# Substitution by substitution: a nanobody against a DUF1289 protein

The target is a DUF1289 domain-containing protein from Burkholderiales: MSDWGALVLQRLQGEIAALAPGEPVPTPCNSVCRIDPATGWCEGCLRTLDEIAAWRSLDGEARLAVWRELGGRAERPAGGGGPA

The binder starts as this nanobody: QVQLVESGGGLVQAGGSLRLACIASGRTSSIYDLAWFRQAPGKEREFVAAIWWSDGSTYYGESVKGRFTISRDNAKNTVYLQMNRLKPEDTAVYFCAALTPDYDYYGYPDISVFWGQGTQVTVSS

The site combines target loop residues, mainly between Thr27 and Arg47, with helical residues Leu49, Asp50, Ile52, Ala53 and Arg56. Numbering runs sequentially along each chain rather than following an antibody scheme.

Every structure here, like every gain, loss or tie, is computed rather than measured. Each round modifies the best design so far, called the baseline. The starting nanobody has no reliable pose on the target.

## Round 1: p.Asp110Ser + p.Val113Tyr

Problem: What happens when CDR3, the binder's third recognition loop, loses an acid and gains an aromatic ring?

Solution: The pair is computed to be unfavorable and is dropped. Neither design has a reliable pose, so contacts cannot explain why.

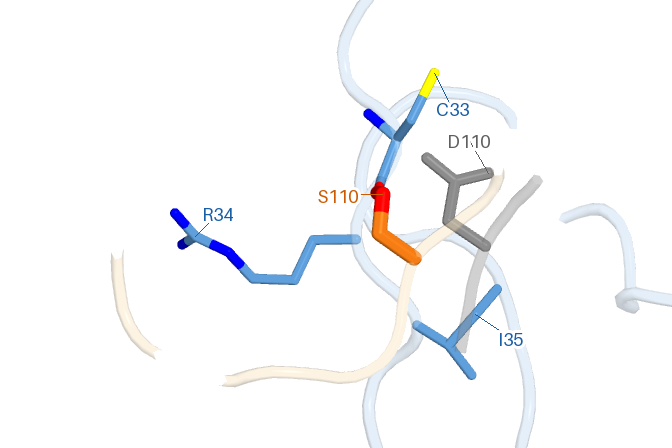
p.Asp110Ser near target Cys33, Arg34 and Ile35, with the old binder overlaid on the new pose (old side chain gray, new orange, target blue). Throughout, dashed lines are the polar contacts of just the one model drawn; a bond that most other predictions lack is treated as absent in the text.

## Round 2: p.Tyr59Trp + p.Val113Ile

Problem: Do larger hydrophobic side chains in CDR2 and CDR3 help?

Solution: This variant is inferior by the score, and the baseline stays. Its placement is also uncertain, leaving no structural explanation.

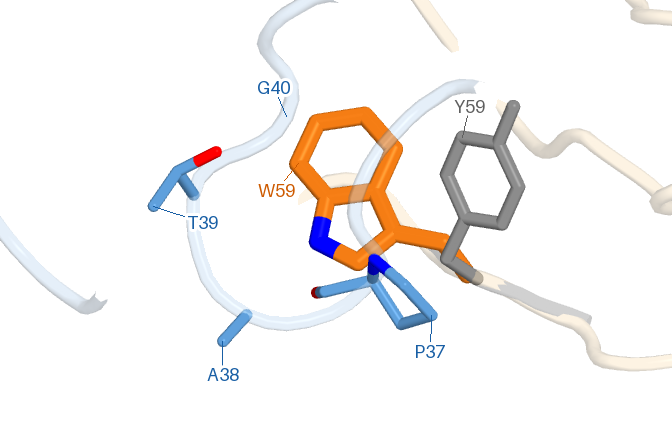
p.Tyr59Trp near target Pro37 to Gly40, with the old binder overlaid on the new pose.

## Round 3: p.Tyr32Lys + p.Ile111Ser

Problem: How do a lysine in CDR1 and a serine in CDR3 fare?

Solution: They are predicted to boost binding, and both enter the baseline. A credible pose emerges, with binder Lys32 hydrogen-bonding to the backbone of target Ser31 and resting against Cys33. Binder Ser111 only grazes target Cys29, Cys33 and Ile52. Flexible lysine may reach the backbone easily while small serine may relieve crowding, but their contributions cannot be separated.

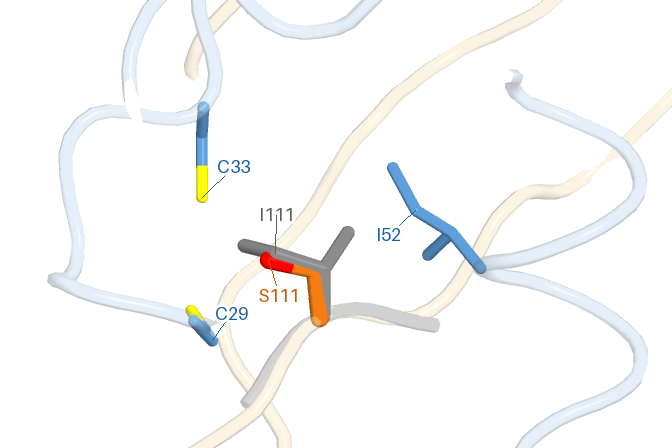
p.Ile111Ser beside target Cys29, Cys33 and Ile52.

## Round 4: p.Tyr106Phe + p.Asp110Leu

Problem: What if two CDR3 side chains become nonpolar?

Solution: The calculation disfavors the pair, and neither is kept. In the baseline, binder Tyr106 leans on target Pro24, while binder Asp110 hydrogen-bonds to target Thr27 and forms a salt bridge with Arg47. The variant has no dependable pose, perhaps because leucine can supply neither polar interaction.

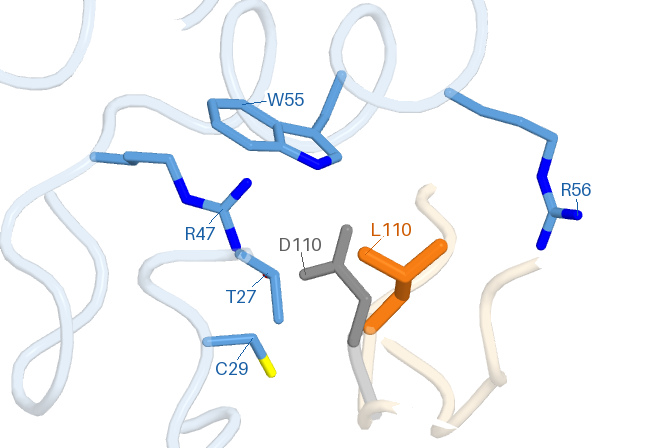
p.Asp110Leu with target Thr27, Arg47 and Arg56.

## Round 5: p.Asp33Arg + p.Ser112Glu

Problem: What follows from reversing a CDR1 charge and adding an acid to CDR3?

Solution: Predicted binding diminishes sharply, so the baseline stands. Binder Asp33 lies against target Arg34 and hydrogen-bonds to the Ile35 backbone, whereas binder Ser112 has no consistent partner. The variant cannot be placed reliably. Putting a long, positive side chain beside target Arg34 is a plausible cause, although the glutamate may contribute.

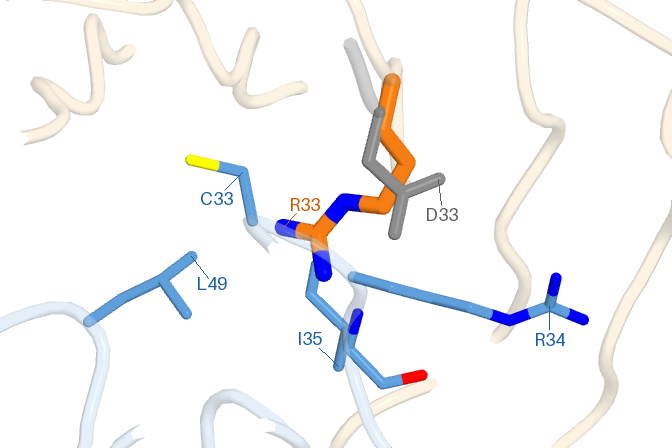
p.Asp33Arg overlaid on the baseline pose, near target Arg34 and Ile35.

## Round 6: p.Tyr108Asp

Problem: Does it matter if this CDR3 ring becomes a short acid?

Solution: The substitution is computed to be about neutral and is not adopted. Binder Tyr108 rests on target Pro26, while its replacement just brushes target Thr27. Binder Asp104 also loses its bonds to target Trp55 and Arg63, and binder Asp110 its packing against target Thr27. These contacts may be dispensable, or their loss may be offset.

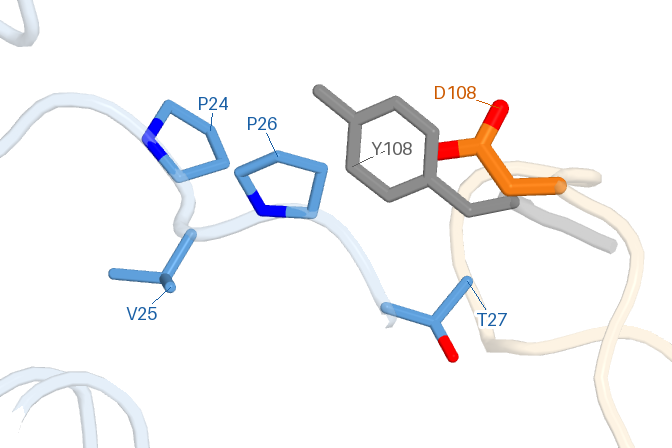
p.Tyr108Asp alongside target Pro24 to Thr27.

## Round 7: p.Asp33Glu + p.Pro109Asp

Problem: How does a longer CDR1 acid combine with an aspartate replacing a CDR3 proline?

Solution: The result is inferior by the score and is discarded. Binder Asp33 bonds to the target Ile35 backbone, and binder Pro109 skims target Thr27 and Cys29. With both replaced, the pose becomes uncertain. Glutamate may overshoot the hydrogen bond, or losing proline may loosen the loop.

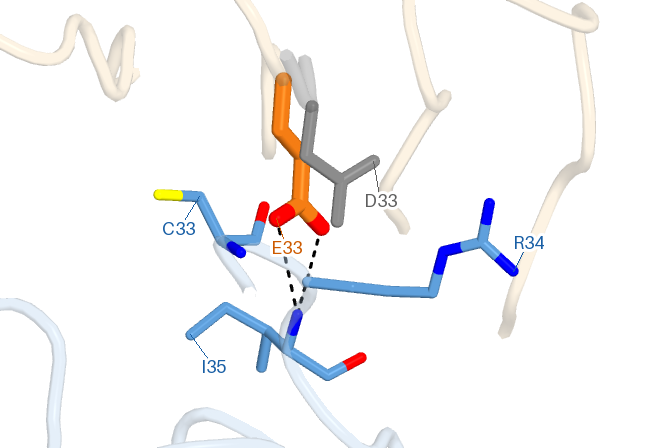
p.Asp33Glu next to target Cys33, Arg34 and Ile35.

## Round 8: p.Asp104Asn + p.Asp110His

Problem: Can other polar residues stand in for two CDR3 acids?

Solution: This pair is computed to be highly unfavorable, and both acids stay. Binder Asp104 hydrogen-bonds to target Trp55 and pairs with Arg63, while binder Asp110 does likewise with target Thr27 and Arg47. The variant lacks a trustworthy pose, possibly because it withdraws negative charge from an arginine-rich surface.

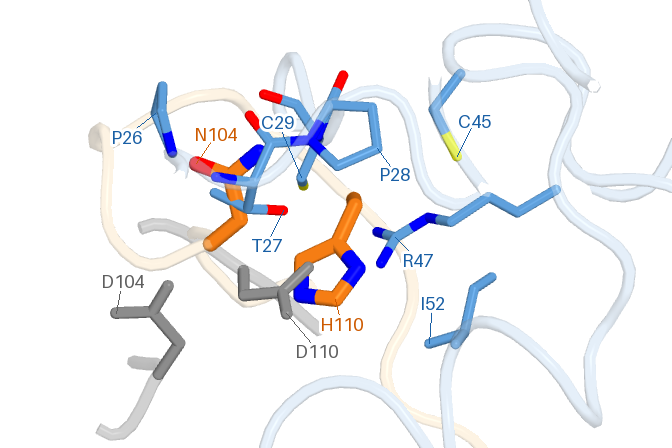
p.Asp104Asn + p.Asp110His overlaid on the baseline pose, near target Thr27, Cys29 and Arg47.

## Round 9: p.Leu99Ser

Problem: What does a small polar residue do at the start of CDR3?

Solution: It is predicted to diminish binding greatly and is rejected. Binder Leu99 nestles against target Cys33, Ile35 and Leu49, and with serine no reliable pose remains. Because this substitution comes alone, it suggests that covering this hydrophobic patch is central to the interface.

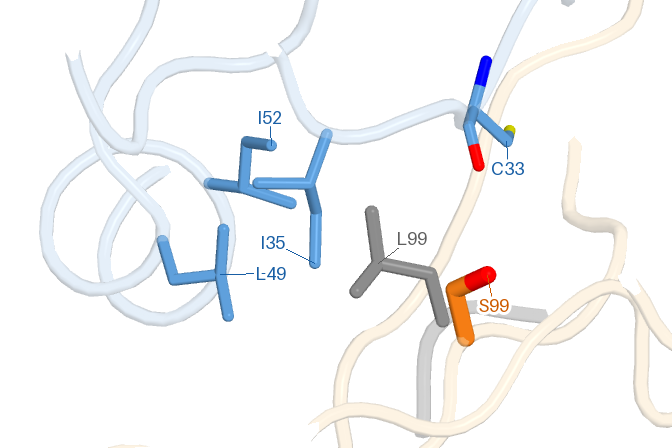
p.Leu99Ser overlaid on the baseline pose, with target Cys33, Ile35, Leu49 and Ile52.

## Round 10: p.Tyr59Arg

Problem: How does arginine compare with tyrosine in CDR2?

Solution: Arginine is favored by the calculation and joins the baseline. Binder Tyr59 lies against target Arg34, Ile35 and Pro37. Its replacement keeps the packing with Arg34 and Pro37 and hydrogen-bonds to the Ile35 backbone. That bond appears to outweigh the cost of bringing a positive charge close to target Arg34.

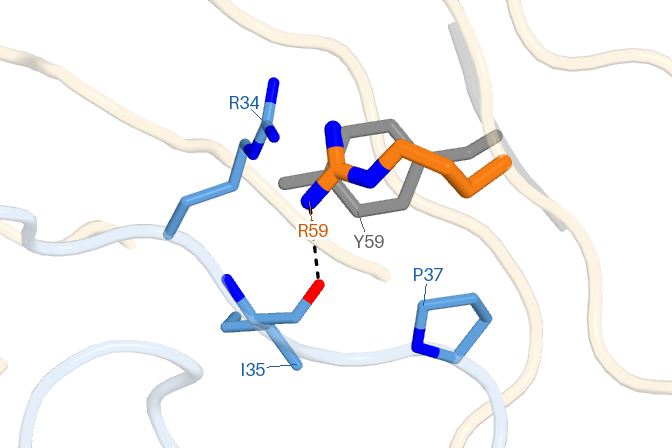
p.Tyr59Arg beside target Arg34, Ile35 and Pro37.

## Round 11: p.Arg59Tyr + p.Tyr108Arg

Problem: What if the binder's arginine and tyrosine trade places?

Solution: The swap is inferior by the score and is set aside. Binder Tyr59 meets target Arg34 and Pro37 but lacks the backbone bond. Binder Arg108 retains the tyrosine's contact with target Pro26 but not Thr27, and binder Val113 loses target Ala53. Any of these losses could matter.

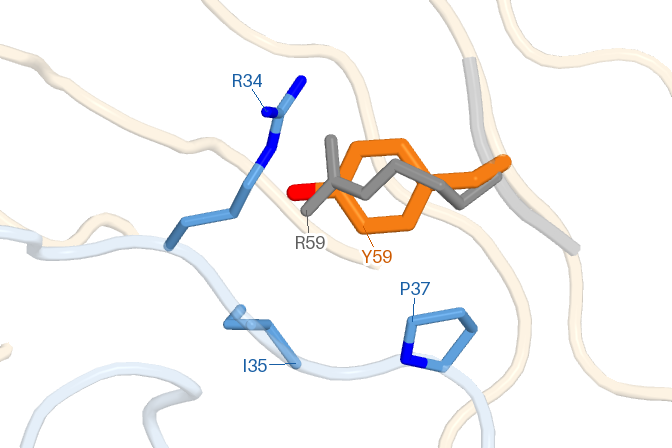
p.Arg59Tyr with target Arg34, Ile35 and Pro37.

## Round 12: p.Leu99Ile + p.Pro101Leu

Problem: What comes of reshaping two nonpolar residues early in CDR3?

Solution: The pair is computed to be favorable and is carried forward. Binder Leu99 touches target Cys33 and Ile35 in the outgoing baseline, and isoleucine reaches Leu49 too. Binder Leu101 settles against target Ser31 and Cys33, where proline has no lasting contact.

Elsewhere, binder Asp110 replaces Asp102 as the salt-bridge partner of target Arg56, and binder Lys32 loses its backbone bond. Broader hydrophobic coverage may more than compensate.

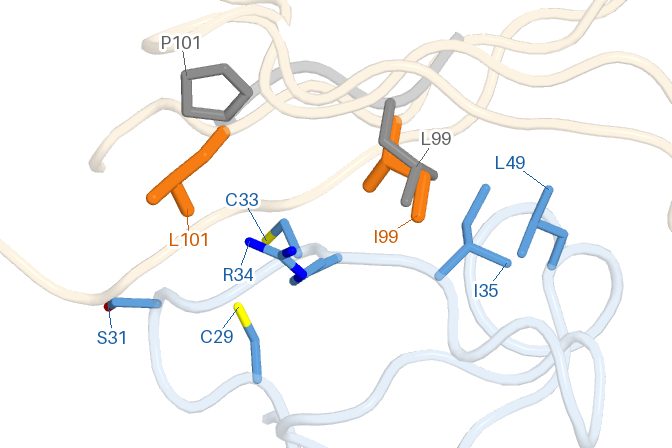
p.Leu99Ile + p.Pro101Leu among target Ser31, Cys33, Ile35 and Leu49.

## Round 13: p.Arg59Phe + p.Ser111Trp

Problem: Do aromatic rings suit these two polar binder positions?

Solution: The calculation strongly disfavors them, leaving the baseline unchanged. Binder Arg59 hydrogen-bonds to the target Ile35 backbone, and binder Ser111 now bonds to target Arg47. The variant has no settled placement. Phenylalanine's side chain cannot donate a hydrogen bond, and tryptophan may be too bulky.

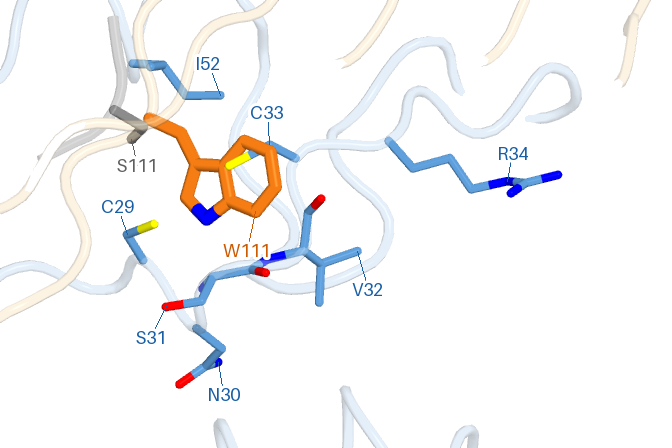
p.Ser111Trp overlaid on the baseline pose, near target Cys29, Cys33 and Ile52.

## Round 14: p.Arg59Leu + p.Ile99Met

Problem: What about leucine in CDR2 with methionine in CDR3?

Solution: This design is far inferior by the score and is dropped. Its pose is unreliable. Leucine cannot reproduce arginine's bond to target Ile35, and flexible methionine may fit target Cys33, Ile35 and Leu49 less snugly than branched isoleucine.

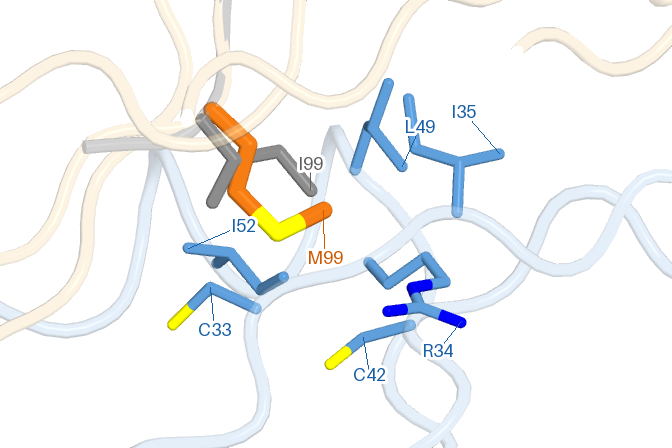
p.Ile99Met amid target Cys33, Ile35 and Leu49.

## Round 15: p.Asp33Tyr + p.Leu101Ala

Problem: What happens when a CDR1 side chain grows and a CDR3 side chain shrinks?

Solution: Binding is predicted to diminish steeply, so neither is retained. Binder Asp33 engages target Arg34 and Ile35, and binder Leu101 covers target Ser31 and Cys33. No convincing pose survives their replacement. Tyrosine may crowd the target loop, while alanine may fall short of it.

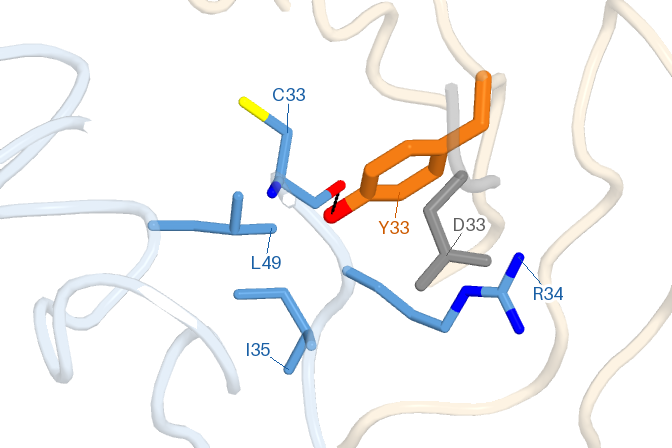
p.Asp33Tyr near target Cys33, Arg34 and Ile35.

## Round 16: p.Arg59Leu + p.Ser111Gly

Problem: How does the CDR2 leucine fare alongside a CDR3 glycine?

Solution: The combination is computed to be very unfavorable, and the baseline holds. It removes the side chains that hydrogen-bond to target Ile35 and Arg47, which may explain why the pose becomes doubtful. Glycine could also make CDR3 too mobile.

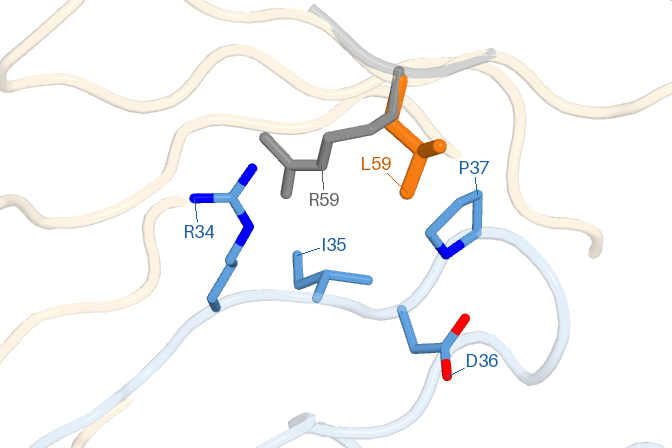
p.Arg59Leu overlaid on the baseline pose, beside target Arg34 to Pro37.

## Round 17: p.Leu101Pro

Problem: What does restoring proline do while binder Ile99 stays?

Solution: The reversion is disfavored by the calculation, so leucine remains. Proline gives up the packing against target Ser31 and Cys33. Polar contacts reshuffle: binder Lys32 regains its bond to target Ser31, for example, while binder Ser111 loses target Arg47. This isolates a benefit from binder Leu101, though it leaves the value of p.Leu99Ile open.

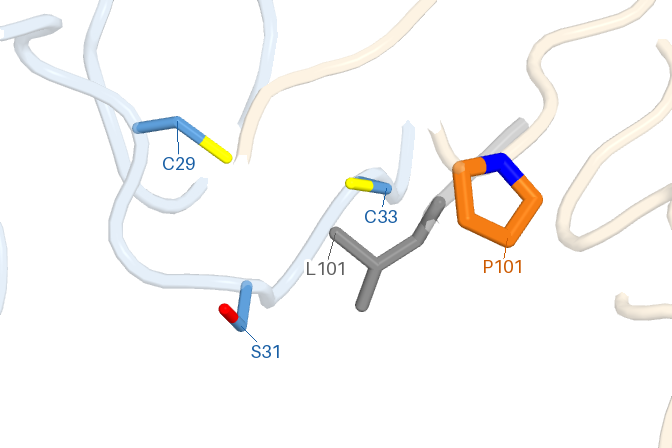
p.Leu101Pro with target Cys29, Ser31 and Cys33.

## Round 18: p.Ser112Asn + p.Val113Ala

Problem: How do an amide and a smaller nonpolar residue behave late in CDR3?

Solution: They are superior by the score, and both join the baseline. Binder Asn112 rests against target Arg56, replacing serine's hydrogen bond. Binder Ala113 keeps valine's contacts with target Leu49, Ile52 and Ala53. Binder Trp115 gains a hydrogen bond to target Asp50, and binder Ser111 gains contact with target Cys29. Together, the substitutions may seat the loop more closely against the helix.

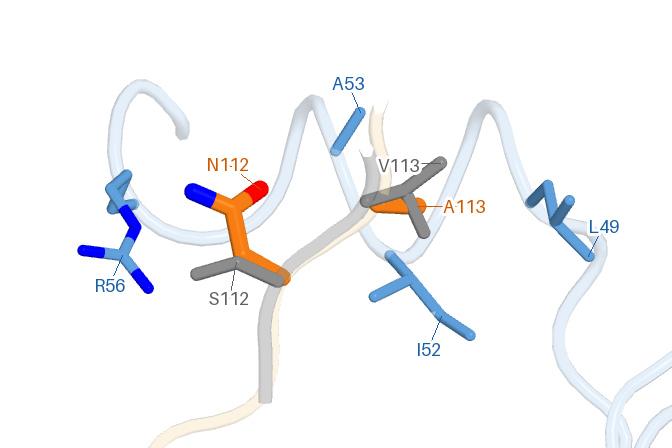
p.Ser112Asn + p.Val113Ala against target Leu49, Ile52, Ala53 and Arg56.

## Round 19: p.Arg59Tyr + p.Asn112Val

Problem: What if tyrosine returns to CDR2 as valine enters CDR3?

Solution: The pair is predicted to diminish binding substantially and is not kept. Binder Tyr59 again contacts target Arg34 and Pro37 without the Ile35 backbone bond. Binder Val112 only grazes target Ile52 and Arg56. Binder Pro109 and Ser111 lose target Cys29, although binder Asp110 gains a bond to target Thr27. Both loops may share in the penalty.

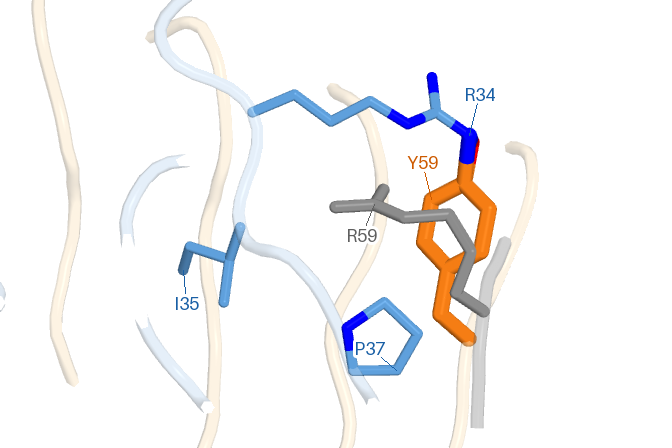
p.Arg59Tyr near target Arg34, Ile35 and Pro37.

## What this target wants from a binder

The best design comes from round 18 and is far superior to the start by the score, with a confidently modelled interface. It carries p.Tyr32Lys + p.Tyr59Arg + p.Leu99Ile + p.Pro101Leu + p.Ile111Ser + p.Ser112Asn + p.Val113Ala.

Its sequence is: QVQLVESGGGLVQAGGSLRLACIASGRTSSIKDLAWFRQAPGKEREFVAAIWWSDGSTRYGESVKGRFTISRDNAKNTVYLQMNRLKPEDTAVYFCAAITLDYDYYGYPDSNAFWGQGTQVTVSS

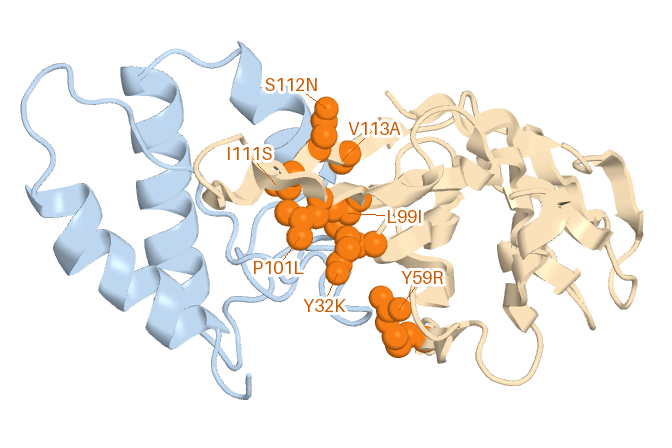
The whole final complex, with the target pale blue, the binder pale orange and side chains that differ from the start as orange spheres.

The predictions favor hydrophobic cover over target Cys33, Ile35 and Leu49, supplied by binder Ile99 and Leu101 with support from framework Phe37 and Phe47. They also favor side chains that hydrogen-bond to the target Ile35 backbone, here binder Asp33 and Arg59. Evidence is firmest for positions 59, 99 and 101, each tested alone.

Near the target helix, paired substitutions point to an acid at binder position 110 for the target's arginines, a small polar serine at 111, asparagine at 112 and a compact alanine at 113. Framework Arg45 and Trp115 provide polar partners for target Asp50.

The calculations argue against serine at binder position 99 and proline at 101. With less certainty about individual blame, they also discourage replacing Asp33 or Asp110, trading Arg59 for an aromatic or aliphatic residue, and putting tryptophan or glycine at 111.